Designing a minibinder against NrdR

NrdR is a bacterial transcriptional repressor that regulates ribonucleotide reductase genes. The site considered here is largely helical, bordered by strands and loops, and mixes hydrophobic side chains with lysines and arginines.

Target sequence: MRCLACHYPDTKVTDSRLAGDGLAVRRRRMCQKCGFRFSTYEEHEILNLTIVKRNGNKVPYAREKLESGIKKSFQKRPITDENFRMLISHIERDIEILGTPEVTSSDVGEIVMEHLKSIDDVAYIRFASVYRSFTDAESFRQELKTLTPLSHVSRTRAGKARKNMPRRKNPKYRTKK

Starting binder, 68 residues: MKYDFSGLTLEQLELYADASEIAYEAALARARGEDDFVSFGLERSKPEDHPILAEKVRRAKEAYRARR

Co-folded model of the target and the binder:
């Protein structure tokens, strides 16, 4: 890989670590000419996937559009770049596990909502408001009922490692600044 | 019952207003052809729905400010 600073064509890998819950590799690199050091991140890529819209129209899957849509749900919400990347990797893994070259937008939307529900109730509701189109306050209240009993009991520390949330008094407000 | 927020707590009403605004902005983006993935599975919004969505956002924000 070419040096980012001086464009020398050969850079040396000095360290490699698993990242993204084992779904990615983070590498440290150093230029053999100028000594510039940088990191690269190697992860799976979805290729040749088609999204089937509700009207039957087909569009190619684009990771950038997935990221952009989910990022909007986290506006003013604390999430690290590393945790956001891990979230996207987990969603893409679940899409690939469906094992088909075509997936519906409904399939992808449900996968995304399931992941958001386990991570951040506000991000979930923001995403769901676009996807399910809450028509009034009552339909919104019914959606909140699906969160309160489950999110408190099953997801605070339910993961194997304590990677879901920092140890704060208000876990909904992650203060990673 | 379009604008009855009496069943929501103040925190829930704030979230409802916030989420409704995101849904309205997403609908406008779809009408302009500015799709992100959240909107890929959704059809273009109809222009006649935009004032309805905007009124919902306005009413929810007003109710929040009045109770805050």
């Amino acid at each position: 890989m070419r040096c980012l600073a001086c464009h020398y064509p050969d850079t040396k890998v000095t360290d490699s670590r698993l990242a993204g819950d084992g779904l990615a590799v983070r590498r440290r690199r150093m230029c053999q000419k100028c000594g510039f050091r940088f990191s690269t991140y190697e992860e799976h890529e979805i290729l040749n996937l088609t999204i089937v819209k509700r009207n039957g129209n087909k569009v190619p899957y684009a990771r950038e559009k997935l990221e952009s849509g989910i990022k909007k749900s986290f506006q003013k919400r604390p999430i690290t770049d590393e945790n956001f990347r891990m979230l996207i990797s987990h969603i893409e893994r679940d899409i690939e596990i469906l094992g088909t070259p075509e997936v519906t937008s409904s399939d992808v939307g449900e996968i995304v909502m399931e992941h958001l529900k386990s991570i951040d109730d506000v991000a979930y509701i923001r995403f769901a408001s676009v996807y399910r189109s809450f028509t009034d306050a009552e339909s919104f209240r019914q959606e909140l009922k699906t969160l309160t009993p489950l999110s408190h009991v099953s997801r605070t520390r339910a993961g194997k490692a304590r990677k879901n949330m920092p140890r704060r008094k208000n876990p909904k407000y992650r203060t990673k600044k | 019952m379009k604008y009855d927020f009496s069943g929501l707590t103040l925190e829930q009403l704030e979230l409802y207003a916030d989420a409704s605004e995101i849904a309205y902005e997403a609908a406008l983006a779809r009408a302009r052809g500015e799709d992100d993935f959240v909107s890929f599975g959704l059809e273009r919004s109809k222009p006649e729905d935009h004032p309805i969505l905007a009124e919902k956002v306005r009413r929810a924000k007003e109710a929040y400010r009045a109770r805050r």

The binder meets this site mainly through its first helix and the loop that follows. All structures and outcomes here are computer predictions, and none has been measured. Mutations are always in the binder. Each candidate is built from and compared with the best design so far, and its mutations carry forward only if it ranks higher.

1. Q: Binder loop residue Leu8 rests against target Ala137, Phe140 and Arg141, while binder Asp36, in the loop after the first helix, forms a salt bridge with target Lys72. What do Leu8Thr and Asp36Asn do? A: The candidate ranks lower. Thr8 hydrogen-bonds to target Arg141, and the Asn36 backbone to target Ser68. These bonds probably fail to repay the lost hydrophobic contact and charge pair, though the two losses cannot be separated.

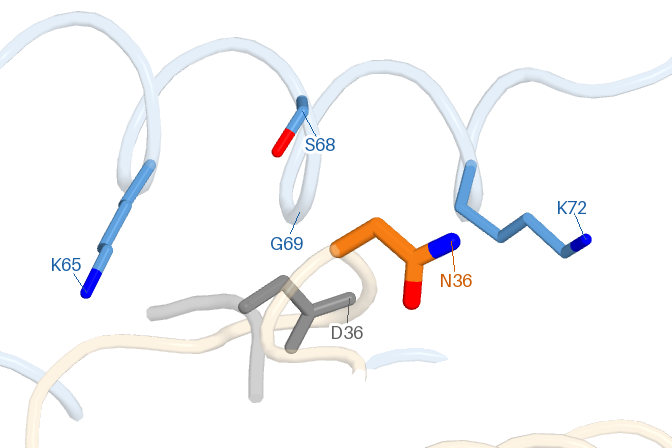
Asp36Asn beside target Lys65, Ser68, Gly69 and Lys72, with the old side chain gray, the new one orange and the target's residues blue. Each close-up shows one of several predicted models, with close polar atoms joined by dashes; some don't hold up in repeat predictions, and the text doesn't count them.

2. Q: Ala23, in the binder's first helix, touches target Ser129 and Val130, and loop residue Phe40 touches target Lys65. How do Ala23Val and Phe40Gln fare? A: This design is predicted to bind much more weakly. Val23 keeps the same partners, Gln40 moves to target Lys53, and binder Ala26 leaves target Val130. Valine's poor helix propensity or the missing aromatic ring could be responsible.

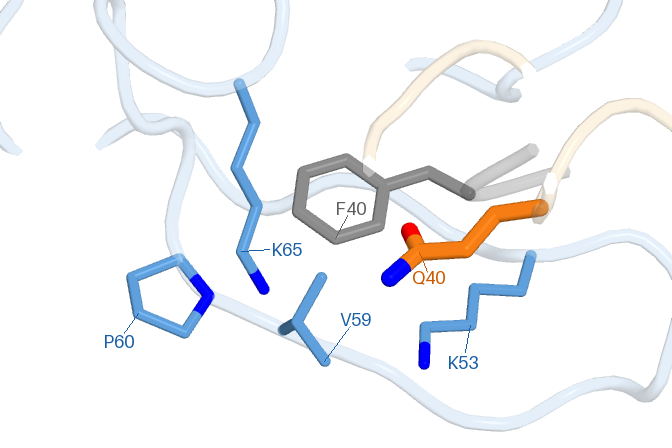
Phe40Gln with target Lys53, Val59, Pro60 and Lys65.

3. Q: In the binder's loop, Val38 contacts target Gly69 and Val130, and Phe40 contacts target Lys65. What follows from Val38Ile and Phe40His? A: The candidate ranks higher, and both mutations carry forward. Ile38 contacts target Gly69 and Phe127. His40 lies among target Arg54, Ser105, Ser106 and Tyr131, hydrogen-bonding to Ser105, and binder Gly41 gains a backbone hydrogen bond with target Tyr131. The loop seems better seated, through either mutation or both.

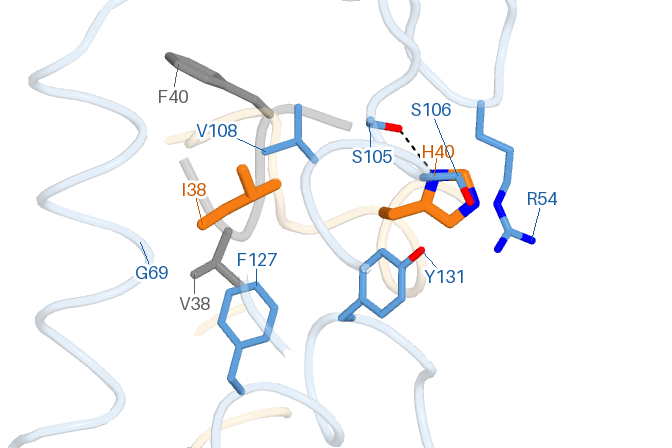
Phe40His and Val38Ile near target Arg54, Ser105, Phe127 and Tyr131, with the old binder laid onto the new pose.

4. Q: Binder Ala23 now touches target Ser129, and loop residue Asp35 forms a salt bridge with target Lys53. What is the effect of Ala23Phe and Asp35Glu? A: The design ranks far lower. Phe23 contacts target Val130, while Glu35 keeps the bridge and makes a backbone hydrogen bond to target Lys65. However, binder Leu8 and Tyr16 lose target Ala137, and binder Ala26 loses target Val130, suggesting that the helix sits less well in this background.

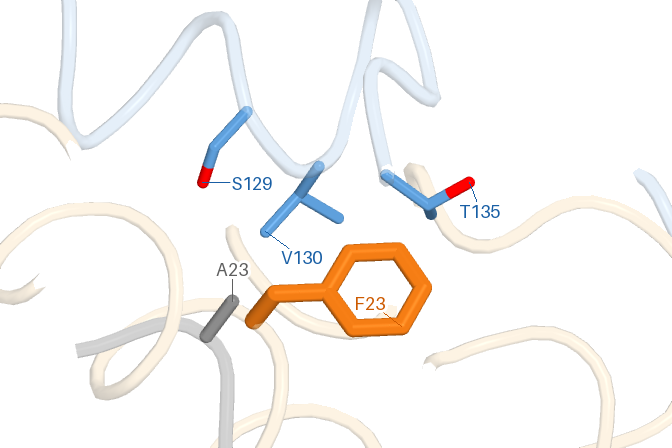
Ala23Phe with target Ser129, Val130 and Thr135.

5. Q: Binder His40 lies among target Arg54, Ser105, Ser106 and Tyr131, whereas His50, in the binder's second helix, has no lasting target contact. What about His40Trp and His50Leu? A: The candidate is predicted to bind more tightly and becomes the best design so far. Trp40 settles against target Ile51, Lys53, Val59 and Lys65, and binder Asp36 gains a hydrogen bond to target Ser68. The broad indole plausibly suits these aliphatic side chains and lysine stems. Leu50 stays off the interface, although an indirect contribution remains possible.

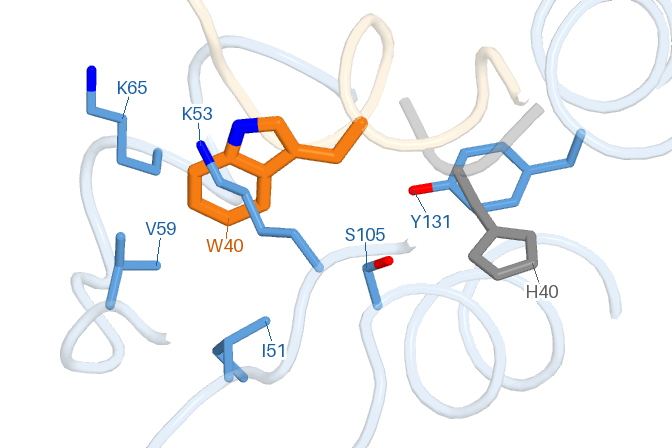
His40Trp near target Ile51, Lys53, Val59 and Lys65, with the old binder laid onto the new pose.

6. Q: In the binder's loop, the Gly41 backbone hydrogen-bonds to target Arg54, which binder Glu43 only grazes. How do Gly41Asp and Glu43Leu compare? A: They rank far lower. Asp41 contacts target Lys53, Arg54 and Ser105, and Leu43 reaches target Arg54 and Val130. Meanwhile, binder Asp35 loses its bond to target Lys65, and binder Asp36 its packing against target Ser68 and Gly69. The new contacts may come at the expense of the loop's earlier stretch.

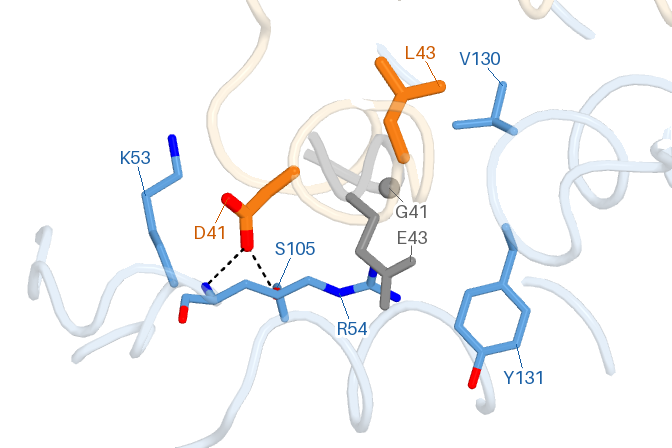
Gly41Asp and Glu43Leu with target Lys53, Arg54, Ser105 and Val130.

7. Q: On the binder's first helix, Leu15 nestles against target Val122, Ile125 and Phe140, and Ala29 brushes target Lys72. What do Leu15Ile and Ala29Ile bring? A: The design is predicted to bind far more weakly. Ile29 gains nothing, Ile15 loses target Ile125, and binder Ala19 loses target Ile125 and its hydrogen bond to target Ser129. Despite some new contacts elsewhere, branching close to the backbone may spoil the helix's fit.

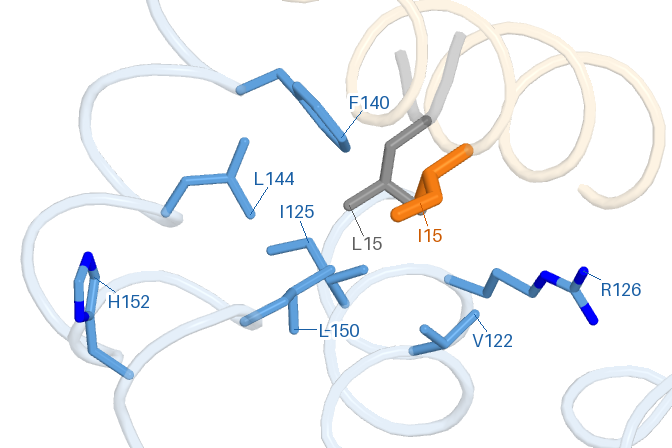
Leu15Ile with target Val122, Ile125, Phe140 and Leu144.

8. Q: Binder Leu8 touches target Ala137, Phe140 and Arg141, while loop residue Phe37 sits among target Ile51, Tyr61, Lys65, Leu66 and Val108. What happens with Leu8Gln and Phe37Met? A: This candidate ranks lower. Gln8 retains only target Ala137. Met37 keeps the backbone hydrogen bonds and reaches target Val112, Phe127 and Tyr131, but leaves Ile51 and Tyr61. Polarity at position 8, or a flexible chain replacing a rigid ring, may account for the drop.

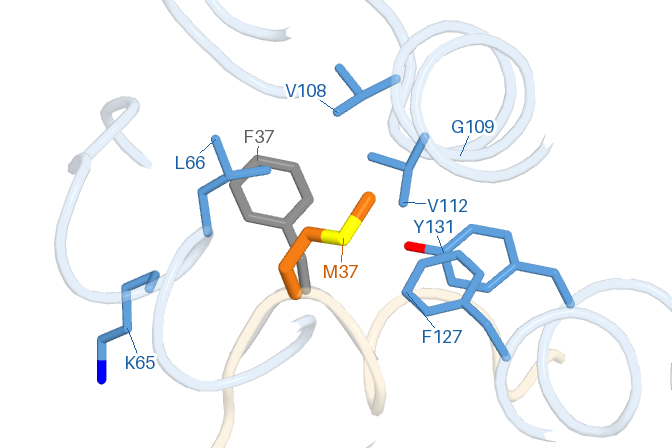
Phe37Met with target Leu66, Val108, Val112, Phe127 and Tyr131.

9. Q: Tyr16, in the binder's first helix, leans on target Phe140, and binder Glu43 skims target Arg54. Where do Tyr16Ile and Glu43Asp rank? A: Far lower. Asp43 contacts target Lys53, Arg54 and Asn55. Ile16 still touches target Phe140, but binder Leu8 no longer does. Removing the ring may loosen this hydrophobic cluster, though the contacts hardly explain so large a fall.

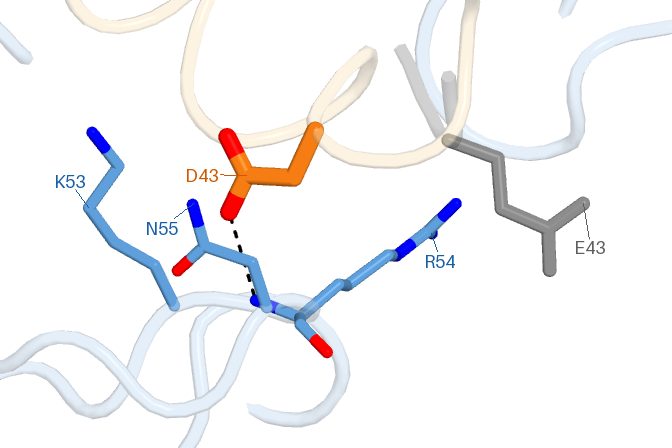
Glu43Asp with target Lys53, Arg54 and Asn55.

10. Q: Binder Ala23 now only grazes target Ser129 and Val130, and binder Asp35 has a salt bridge to target Lys53 and a backbone hydrogen bond to target Lys65. What do Ala23Phe and Asp35Glu do here? A: The candidate is predicted to bind more tightly, so both are kept. Phe23 covers target Ser129 and Val130, binder Ala26 regains target Val130, and Glu35 preserves the aspartate's interactions. The same pair ranks far lower in candidate 4, which lacks binder Trp40 and Leu50. Perhaps the tryptophan seats the binder in a way that makes room for the new ring.

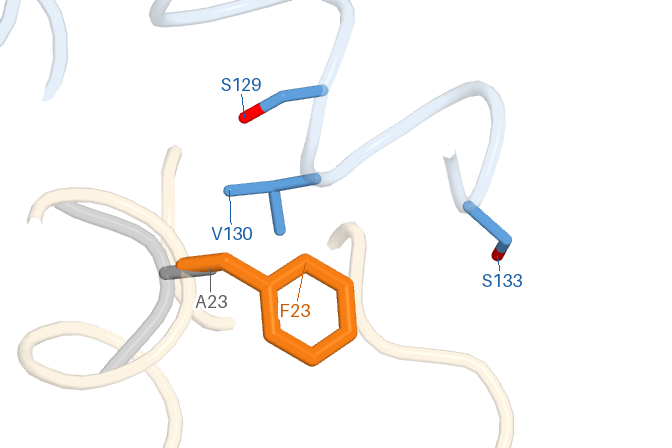
Ala23Phe with target Ser129, Val130 and Ser133.

11. Q: In the binder's first helix, Gln12 touches target Leu144, and Glu14 has no consistent partner. What comes of Gln12Val and Glu14Ile? A: The design ranks far lower. Its placement on the target is too uncertain for contacts to be read. Replacing helix-friendly polar residues with beta-branched hydrophobic ones might destabilize the helix.

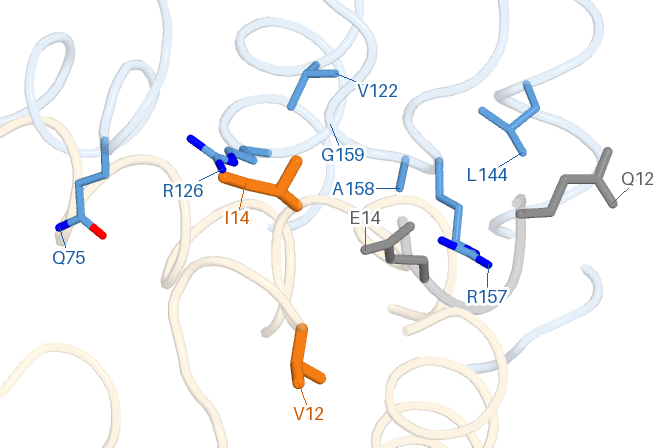
Glu14Ile and Gln12Val near target Val122, Arg126 and Leu144, with the variant laid onto the earlier design's pose.

12. Q: Binder Tyr16 now spans target Asp136, Ala137 and Phe140, and the binder's Gly41 backbone bonds to target Arg54. How do Tyr16Leu and Gly41Asp fare? A: The candidate is predicted to bind much more weakly. Leu16 keeps only target Phe140. Asp41 gains a salt bridge with target Arg54, but binder Phe37 loses target Ile51 and binder Phe23 loses target Ser129. Reduced coverage at position 16, or the loss of glycine's flexibility, may outweigh the new charge pair.

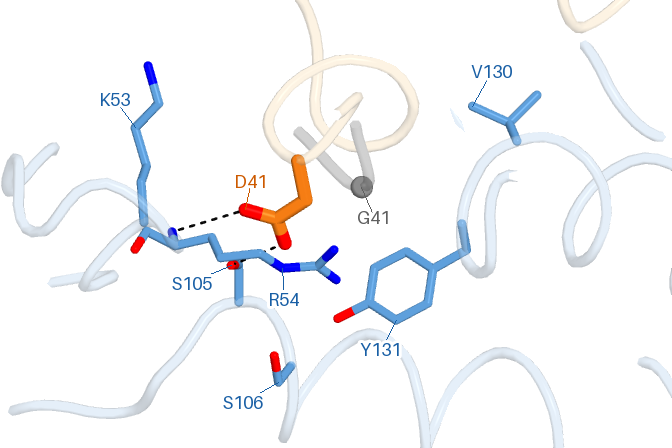
Gly41Asp with target Lys53, Arg54, Ser105 and Tyr131.

13. Q: Along the binder's first helix, Ile22 lies against target Arg126, and Glu25 just reaches target Gln75. What is the effect of Ile22Val and Glu25Gln? A: The ranking is about the same, and neither is adopted. Val22 still meets target Arg126, while Gln25 has no regular partner. The extra methyl group and the charge both appear dispensable.

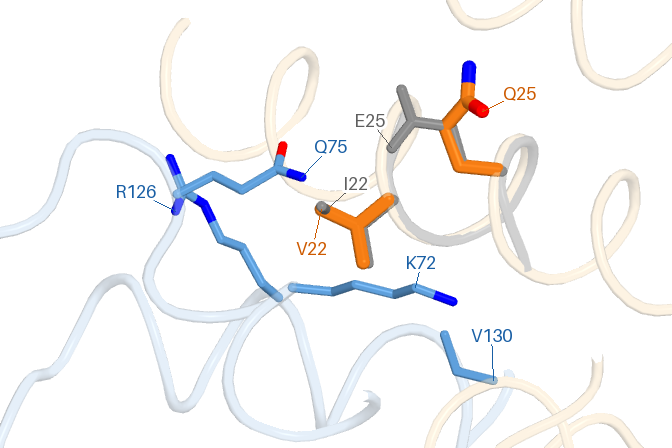
Ile22Val and Glu25Gln with target Lys72, Gln75, Arg126 and Val130.

14. Q: Binder Asp36 hydrogen-bonds to target Ser68 and Gly69 and pairs with target Lys72. Binder Phe37 nests among target Ile51, Tyr61, Lys65, Leu66 and Val108. What about Asp36Arg and Phe37Trp? A: They rank far lower. The binder shifts, Arg36 makes only glancing contact, and Trp37 lies outside the pocket, against target Gly69 and Lys72. A positive charge probably suits these lysines poorly, and the indole may be too large for the pocket.

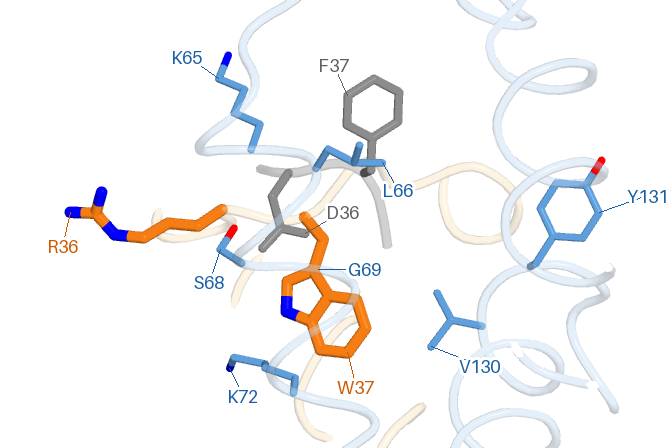
Phe37Trp and Asp36Arg with target Lys65, Leu66, Ser68, Gly69 and Lys72.

15. Q: Binder Phe23 covers target Ser129 and Val130, and binder Asp36 engages target Lys65, Ser68, Gly69 and Lys72. What follows from Phe23Ala and Asp36Asn? A: The design is predicted to bind more weakly. Ala23 scarcely reaches the ring's partners. Asn36 still hydrogen-bonds to target Ser68 but lacks the bond to target Gly69 and the salt bridge. Together with candidate 1, this suggests that the charge matters, although neither candidate isolates it.

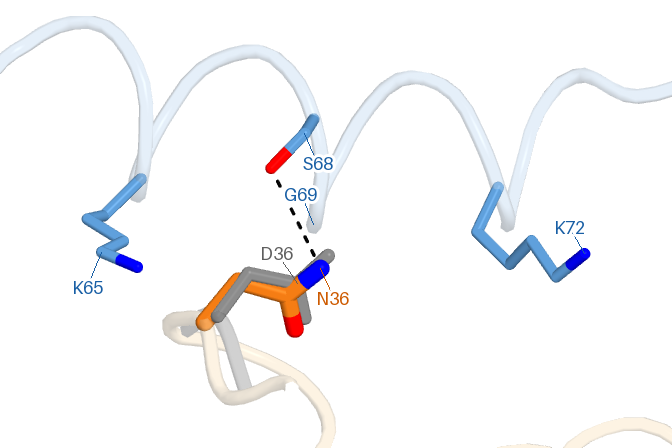
Asp36Asn with target Lys65, Ser68, Gly69 and Lys72.

16. Q: Binder Ile38 contacts target Gly69, Phe127 and Val130, and binder Gly41 bonds to target Arg54. How do Ile38Asp and Gly41Asp compare? A: The candidate ranks far lower. Asp38 retains only target Gly69, while Asp41 pairs with target Arg54 and hydrogen-bonds to target Ser133. A carboxylate is probably costly beside a hydrophobic patch, and replacing glycine may again distort the loop.

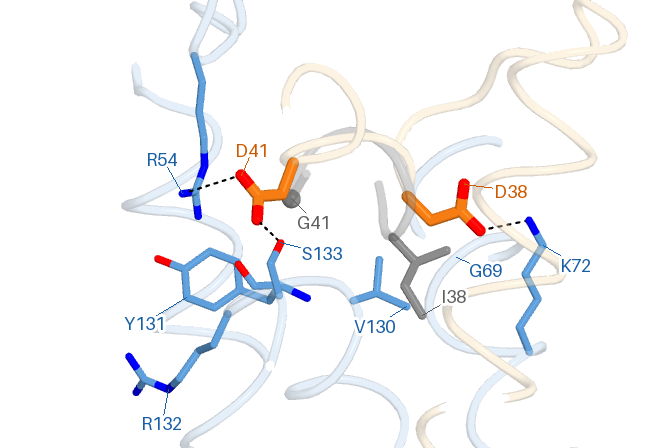
Ile38Asp and Gly41Asp with target Arg54, Gly69, Val130 and Ser133.

17. Q: Binder loop residue Leu42 rests on target Val130, and Lys56, in the binder's second helix, brushes target Phe134 and Thr135. What do Leu42Asp and Lys56Phe do? A: This design is predicted to bind far more weakly. Phe56 contacts target Thr135, but Asp42 leaves target Val130, and binder Glu35 and Asp36 lose contacts with target Lys65. Removing a hydrophobic anchor may loosen the wider loop.

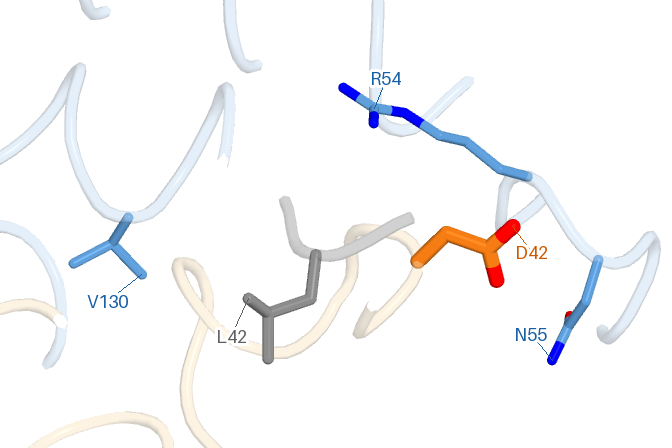
Leu42Asp with target Arg54, Asn55 and Val130.

The best design overall is candidate 10, which ranks far higher than the start and carries Ala23Phe, Asp35Glu, Val38Ile, Phe40Trp and His50Leu.

Final binder: MKYDFSGLTLEQLELYADASEIFYEAALARARGEEDFISWGLERSKPEDLPILAEKVRRAKEAYRARR

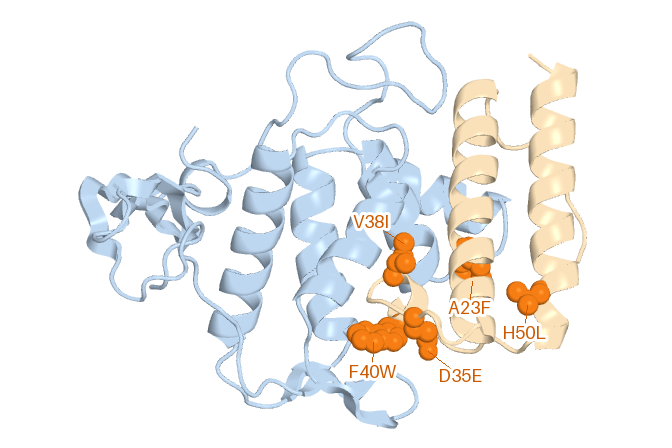
The final complex, with the target pale blue, the binder pale orange and the side chains that differ from the start as orange spheres.

The predictions favor a binder loop with well-fitted hydrophobic anchors: Phe37 in the pocket around target Leu66 and Val108, Ile38 against target Phe127 and Val130, Trp40 over target Ile51 and Val59, and Leu42 on target Val130. They also favor glycine at binder position 41, and acidic residues at 35 and 36 facing target Lys53 and Lys72.

In and just before the first helix, the favored binder places Leu8, Leu15 and Tyr16 on the patch around target Val122, Ala137 and Phe140, and keeps Asp18 paired with target Arg126. Binder Phe23, together with Glu35, is favored only once Trp40 and Leu50 are present, while positions 22 and 25 tolerate conservative changes.

Because the mutations come in pairs, single-position lessons remain inferences. With that limit, the predictions argue against new beta-branched residues in the first helix at positions 12 to 16, polar residues at 8, aspartate at 38, 41 or 42, tryptophan at 37, and removing the negative charge at 36.